Interviewer: The target is a bacterial carboxymuconolactone decarboxylase-like domain-containing protein.

Target sequence: MQRFTEAVEAQGLERSLVELVKIRASQVNGCAYCIDMHVLDAEAYGESHQRMHALAAWRETPFFTARERAALAYAEAATRLDHDEIDATLAVAQDHFTEDELVRLAWVVAMINTWNRVAISARATPGHHTPRARS

Starting nanobody, numbered sequentially along its chain: QVQLQESGGGLVQAGGSLRLSCAASGITGKVVLLAWYRQTPGKQRERIAIITHRDLTRYVDSVKGRFTISRDDAKNTMYLQMNSLIPEDTAVYYCNLHEEDRGWLNSFWGRGTQVTVSS

In silico complex, binder last:
């Protein structure tokens, strides 16, 4: 009952999309610690190795939906903080996301960018992350 | 290839109005964002107005309420209505277009048109 209610009330972005966005932003920033963590989390959630390995070249692949591609494009622009590309990628994303979902996506990208900077500055070593079990 | 041509610039007295046009040709992808920029000598180009394919607009504070961006998809043309012009609006005005295809975002620029506002 409680778990079902929590799942229904989780009206944010789908978890697979969030992990793809986190991996891609971490690749753009060169954060090995965050790449290791979010690849392992995505795998535990059921993400394919094919999609994860192709993520750095996602534009050249047919492996991602239009919604995923819009989120990835925004994540790259926002990570680079390219103001003009941010507006253009958000214009594309408006075709695939509600206004509430776009706010959530912006926060996901901001949060992962924060962790990228902390992990890089702390010189965090990858290879020690254990994903939480899916319930 | 996308080509953009601005027109409608010129000399105008302070307080006057101008309407700039930007005609686009060679569009092969989806136009998602159009913008006007301006540049004074020795300064970086400033983006002053945008309009998206969903008709969402934004303006910098210095032109808000005086300038209006619009588009006409049937003519592949974007406009900038510039009212209540002041000498500080003197600049070369550029149109800019973003085209999207499967996640590739391409940006194209016009050659610019001079606007001169005399006091």

Designer: All structures and binding effects here are computed predictions, not experimental measurements.

Interviewer: The first mutant combines D55G in CDR2 with L105E and N106T in CDR3. What do the original residues touch?

Designer: Leu105 rests against the target's Glu85 and Ala88, while Asp55 and Asn106 have no stable contact. The mutant ranks far lower than the starting design, our template, and yields no reliable pose. A carboxylate near the target's Glu85 may be repelled, though that change is not isolated.

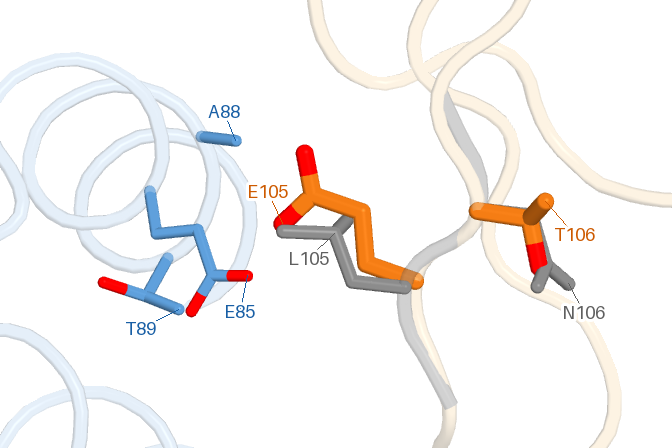
L105E and N106T are overlaid on the template's pose near target Glu85, Ala88 and Thr89, with old side chains gray, new ones orange and target residues blue. Each close-up shows one of several predicted models, with close polar atoms joined by dashes; the discussion ignores those that don't recur across predictions.

Interviewer: What about R54P, L56E and G103Y?

Designer: Arg54 lies against the target's Gln94 and forms a salt bridge with Asp95, Leu56 grazes Gln94, and the Gly103 backbone hydrogen-bonds to Arg59. The set is predicted to be highly damaging, and placement becomes uncertain. Proline cannot keep the salt bridge, and tyrosine may crowd the CDR3 loop.

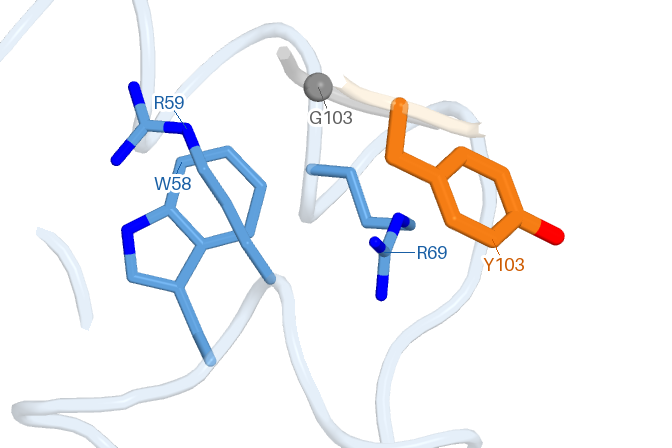
G103Y is overlaid on the template's pose beside target Trp58, Arg59 and Arg69.

Interviewer: And V32L alone, in CDR1?

Designer: Val32 packs against the target's Val92. Leucine is computed to be strongly unfavorable, with no dependable pose. Both are hydrophobic, so the likely problem is fitting a longer, differently branched side chain.

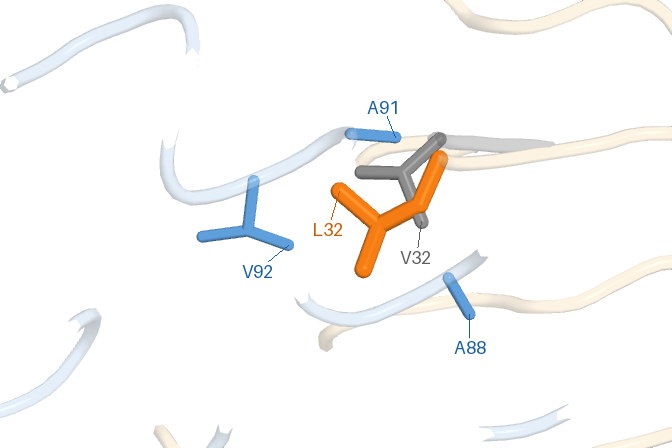
V32L is overlaid on the template's pose near target Ala88, Ala91 and Val92.

Interviewer: How does H53L in CDR2 fare?

Designer: His53 sits against the target's Ala91 and Asp95, hydrogen-bonding to the latter. This mutant ranks much lower and cannot be placed with confidence. Leucine offers that carboxylate no hydrogen bond, which probably matters.

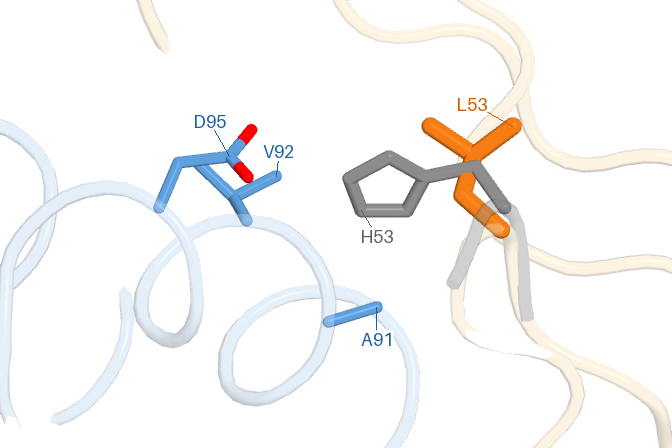
H53L is shown with target Ala91, Val92 and Asp95.

Interviewer: What happens with I50R, E100N and W104Y?

Designer: Ile50 touches the target's Asp87, Glu100 its Val92, and Trp104 its Arg59 and Glu60. The combination is predicted to be advantageous and becomes the template. Arg50 forms a salt bridge with Asp87, while the binder's Arg58 loses its own. Asn100 still touches Val92, and Tyr104 keeps the packing and adds a hydrogen bond to Glu60. Better polar pairing with these acids may explain the gain, but no single change can be credited.

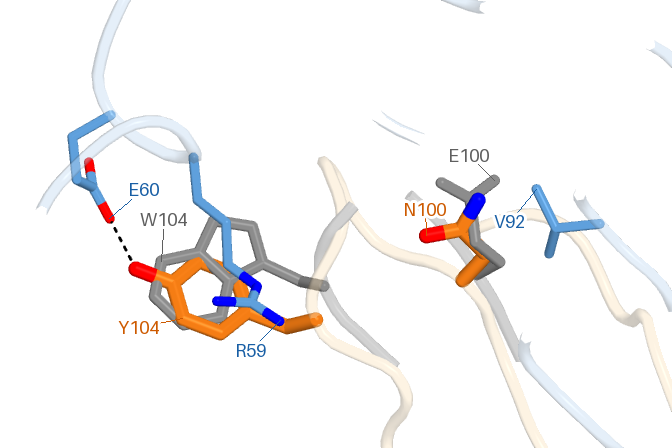
W104Y and E100N appear with target Arg59, Glu60 and Val92.

Interviewer: From that template, what do R50D, R54V and R102V do?

Designer: Arg50 pairs with the target's Asp87 and Arg54 with Asp95. Arg102 pairs with Glu60 and hydrogen-bonds through its backbone to Arg69. Replacing them is predicted to be severely deleterious, leaving no trustworthy pose. The mutant strips positive charge from an acidic interface, and Asp50 could repel Asp87.

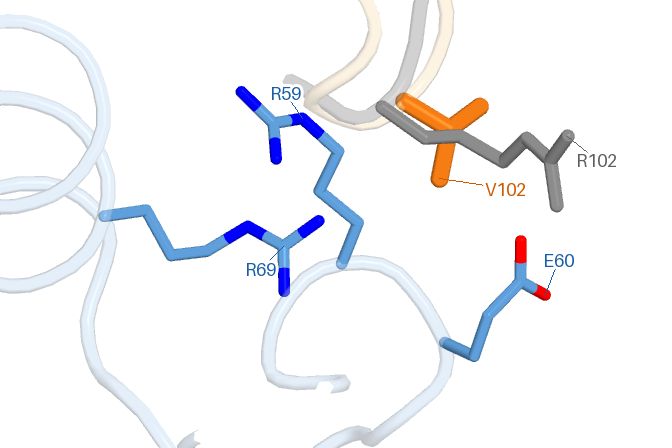
R102V is overlaid on the template's pose near target Arg59, Glu60 and Arg69.

Interviewer: And L105F by itself?

Designer: Leu105 now contacts the target's Ala88 and Thr89. Phenylalanine is computed to be favorable and joins the template. Its ring keeps those contacts and reaches Ala73, Glu85 and Val92. Elsewhere, the binder's His98 gains contact with Asp84, and Asn100 leaves Val92. The broad ring probably covers this largely nonpolar helical patch more fully.

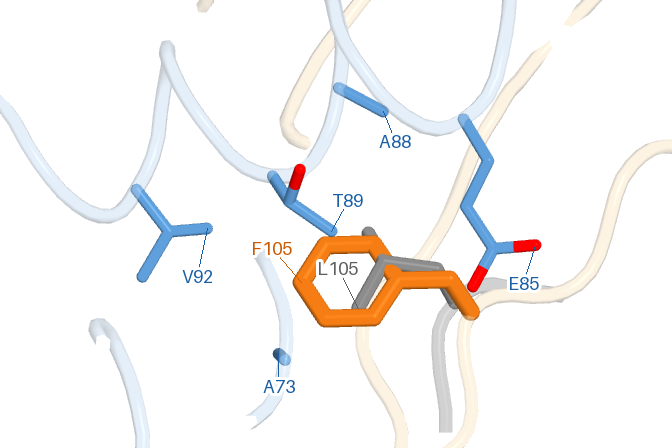
L105F is shown among target Ala73, Glu85, Ala88, Thr89 and Val92.

Interviewer: How about K30R, R102G and F105I?

Designer: Lys30 in CDR1 only brushes the target's Asp95, Arg102 has its backbone bond to Arg69, and Phe105 covers the patch just described. The mutant ranks far lower. Arg30 gains a salt bridge to Asp95 and Gly102 keeps the backbone bond, but Ile105 merely skims Ala88, Thr89 and Val92. Asn100 regains Val92 as His98 loses Asp84. Thinner packing at 105 is a plausible cause, and glycine may also loosen the loop.

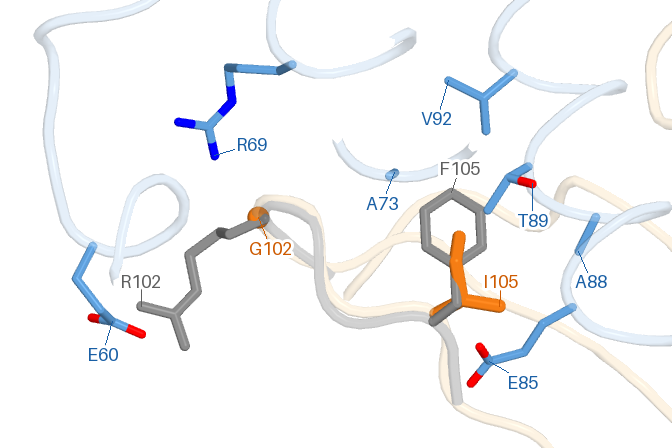
F105I and R102G appear with target Glu60, Arg69, Ala73, Glu85, Ala88, Thr89 and Val92.

Interviewer: What do the predictions say for R50Y, L56K and Y104E?

Designer: Arg50 bridges to the target's Asp87, Leu56 lightly touches Gln94, and Tyr104 lies on Arg59 and Glu60, hydrogen-bonding to Glu60. These changes are predicted to be very damaging, and the nanobody docks differently. Tyr50 now meets Val92, Lys56 pairs with Glu85 but sits near the like-charged Arg59, and Glu104 has no lasting contact. Losing the anchors at 50 and 104 may undo the earlier pose.

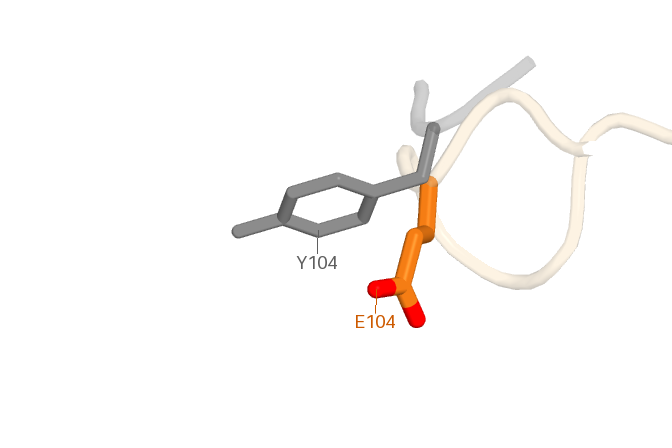
Y104E is shown with the old binder laid onto the new pose and no target residue near enough to draw.

Interviewer: And L33F, H98G and G103E?

Designer: Leu33 in CDR1 contacts the target's Asp87, His98 in CDR3 contacts Asp84 and Ala88, and Gly103 bonds to Arg59. The mutant is computed to be highly unfavorable, and no convincing pose emerges. Crowding at 33 or 103 and a gap at 98 are all possible causes.

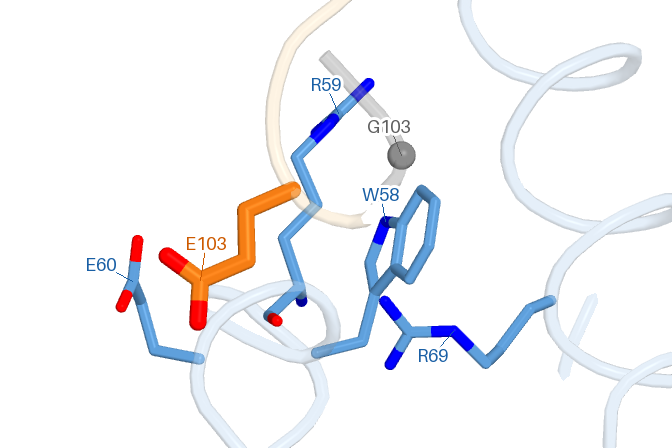
G103E is overlaid on the template's pose near target Trp58, Arg59, Glu60 and Arg69.

Interviewer: What follows from R50K, R54K and R102L?

Designer: Arg50 and Arg54 pair with the target's Asp87 and Asp95, and the Arg102 backbone bonds to Arg69. The mutant ranks lower. Yet the lysines keep the salt bridges, Leu102 keeps the backbone bond, and the binder's Val32 and Asn100 gain contact with Ala88 and Val92, respectively. The contacts do not explain the drop.

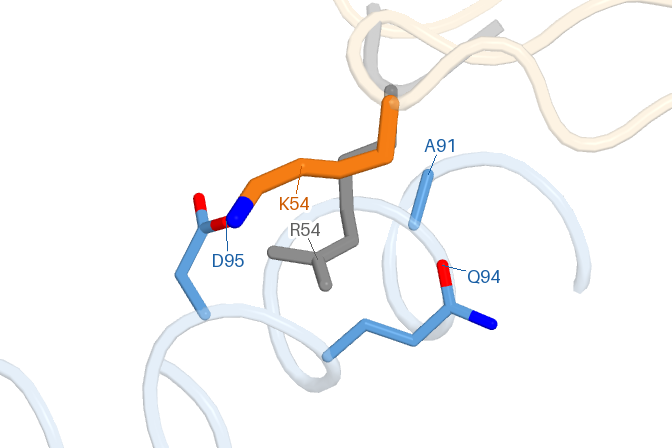
R54K is shown with target Ala91, Gln94 and Asp95.

Interviewer: How do L56K, T57I and H98Y compare?

Designer: Leu56 grazes the target's Gln94, Thr57 has no consistent partner, and His98 rests on Asp84 and Ala88. The set is predicted to be beneficial and becomes the template. Lys56 and Ile57 remain peripheral, while Tyr98 extends its packing to Glu85. The larger ring is a plausible contributor, but the other changes may matter too.

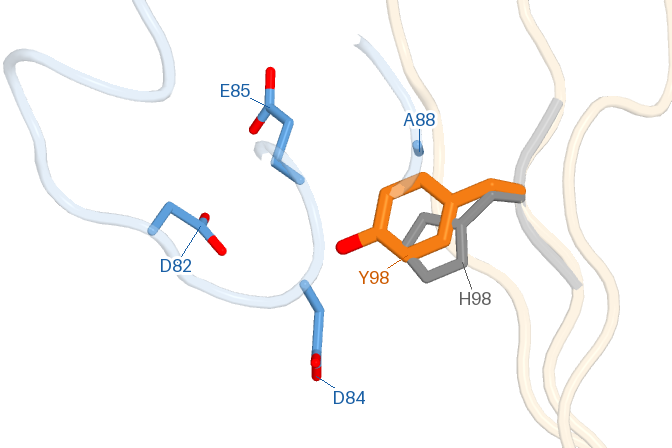
H98Y appears with target Asp82, Asp84, Glu85 and Ala88.

Interviewer: What about R54K, Y98F and G103T?

Designer: Arg54 engages the target's Gln94 and Asp95, Tyr98 covers Asp84, Glu85 and Ala88, and Gly103 bonds to Arg59. The combination is predicted to be strongly deleterious. Lys54 keeps the salt bridge but loses Gln94, and both Phe98 and the unchanged Phe105 lose Glu85. Thr103 touches Arg59 without the backbone bond. Every mutant replacing Gly103 ranks far lower, suggesting the loop needs glycine, though other changes always accompany it.

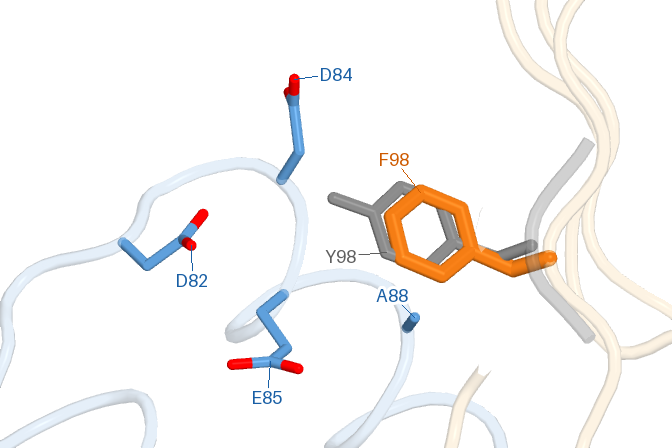
Y98F is shown with target Asp82, Asp84, Glu85 and Ala88.

Interviewer: And Y104M alone?

Designer: Tyr104 packs against the target's Arg59 and Glu60 and hydrogen-bonds to Glu60. Methionine is computed to be unfavorable. It keeps only the Arg59 contact, suggesting that the ring and hydroxyl are useful for engaging Glu60.

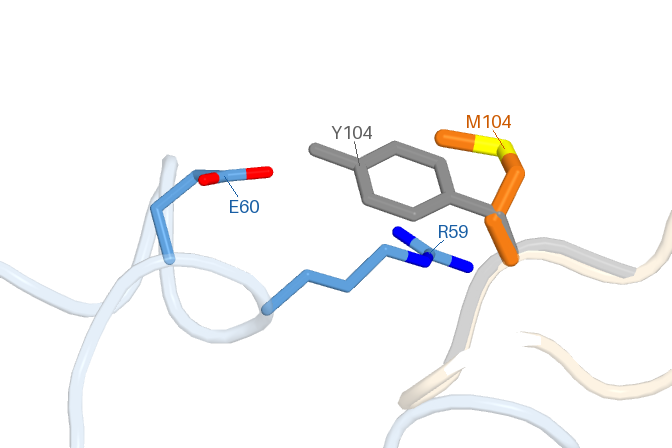
Y104M appears beside target Arg59 and Glu60.

Interviewer: What do H53K, R102G and F105I give?

Designer: His53 touches the target's Ala91 and bonds to Asp95, the Arg102 backbone bonds to Arg69, and Phe105 spans Ala73, Glu85, Ala88, Thr89 and Val92. The mutant ranks much lower, and the pose shifts. Lys53 forms a salt bridge with Asp95, Gly102 only brushes Ala66, and Ile105 keeps just Val92. The binder's Gly103 and Tyr104 pick up Arg69, with Gly103 losing Arg59. Tyr98 bonds to Glu85 but leaves Asp84, and Thr52 leaves Ala91. As with the earlier R102G and F105I pairing, a new salt bridge apparently cannot offset a weakened CDR3.

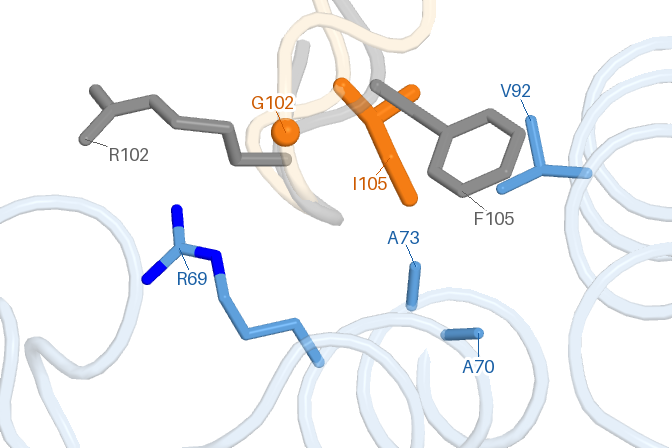
F105I and R102G are shown with the old binder laid onto the new pose, near target Arg69, Ala70, Ala73 and Val92.

Interviewer: Which design is best overall?

Designer: The template carrying I50R, L56K, T57I, H98Y, E100N, W104Y and L105F. It ranks far higher than the start, and its interface is predicted with confidence.

Final sequence: QVQLQESGGGLVQAGGSLRLSCAASGITGKVVLLAWYRQTPGKQRERIARITHRDKIRYVDSVKGRFTISRDDAKNTMYLQMNSLIPEDTAVYYCNLYENDRGYFNSFWGRGTQVTVSS

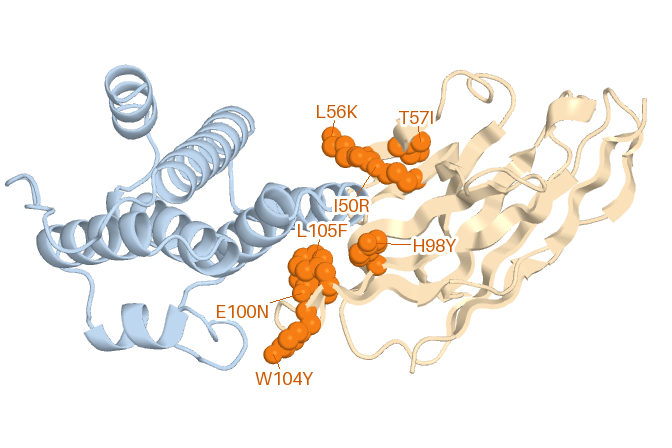
The final complex has the target in pale blue, the binder in pale orange and side chains differing from the start as orange spheres.

Interviewer: What does this target want from a binder?

Designer: The predictions favor positive or hydrogen-bonding partners for its aspartates. The binder's framework Tyr37 and Arg47 meet Asp84, Arg47 and Arg50 meet Asp87, and His53 and Arg54 meet Asp95. Compact Val32, Leu33 and Thr52 fit against the target's Val92, Ala88 and Ala91.

In CDR3, they favor aromatic side chains: Phe105 over the target's nonpolar patch, Tyr104 at Arg59 and Glu60, and probably Tyr98 along Asp84, Glu85 and Ala88. The binder's Arg102 and Gly103 supply backbone bonds to Arg69 and Arg59.

Single changes argue against leucine at 32 or 53 and methionine at 104. Combined changes suggest, less firmly, avoiding acids at 50 and 103 to 105, shrinking Phe105, or replacing Gly103 or the arginines at 50, 54 and 102.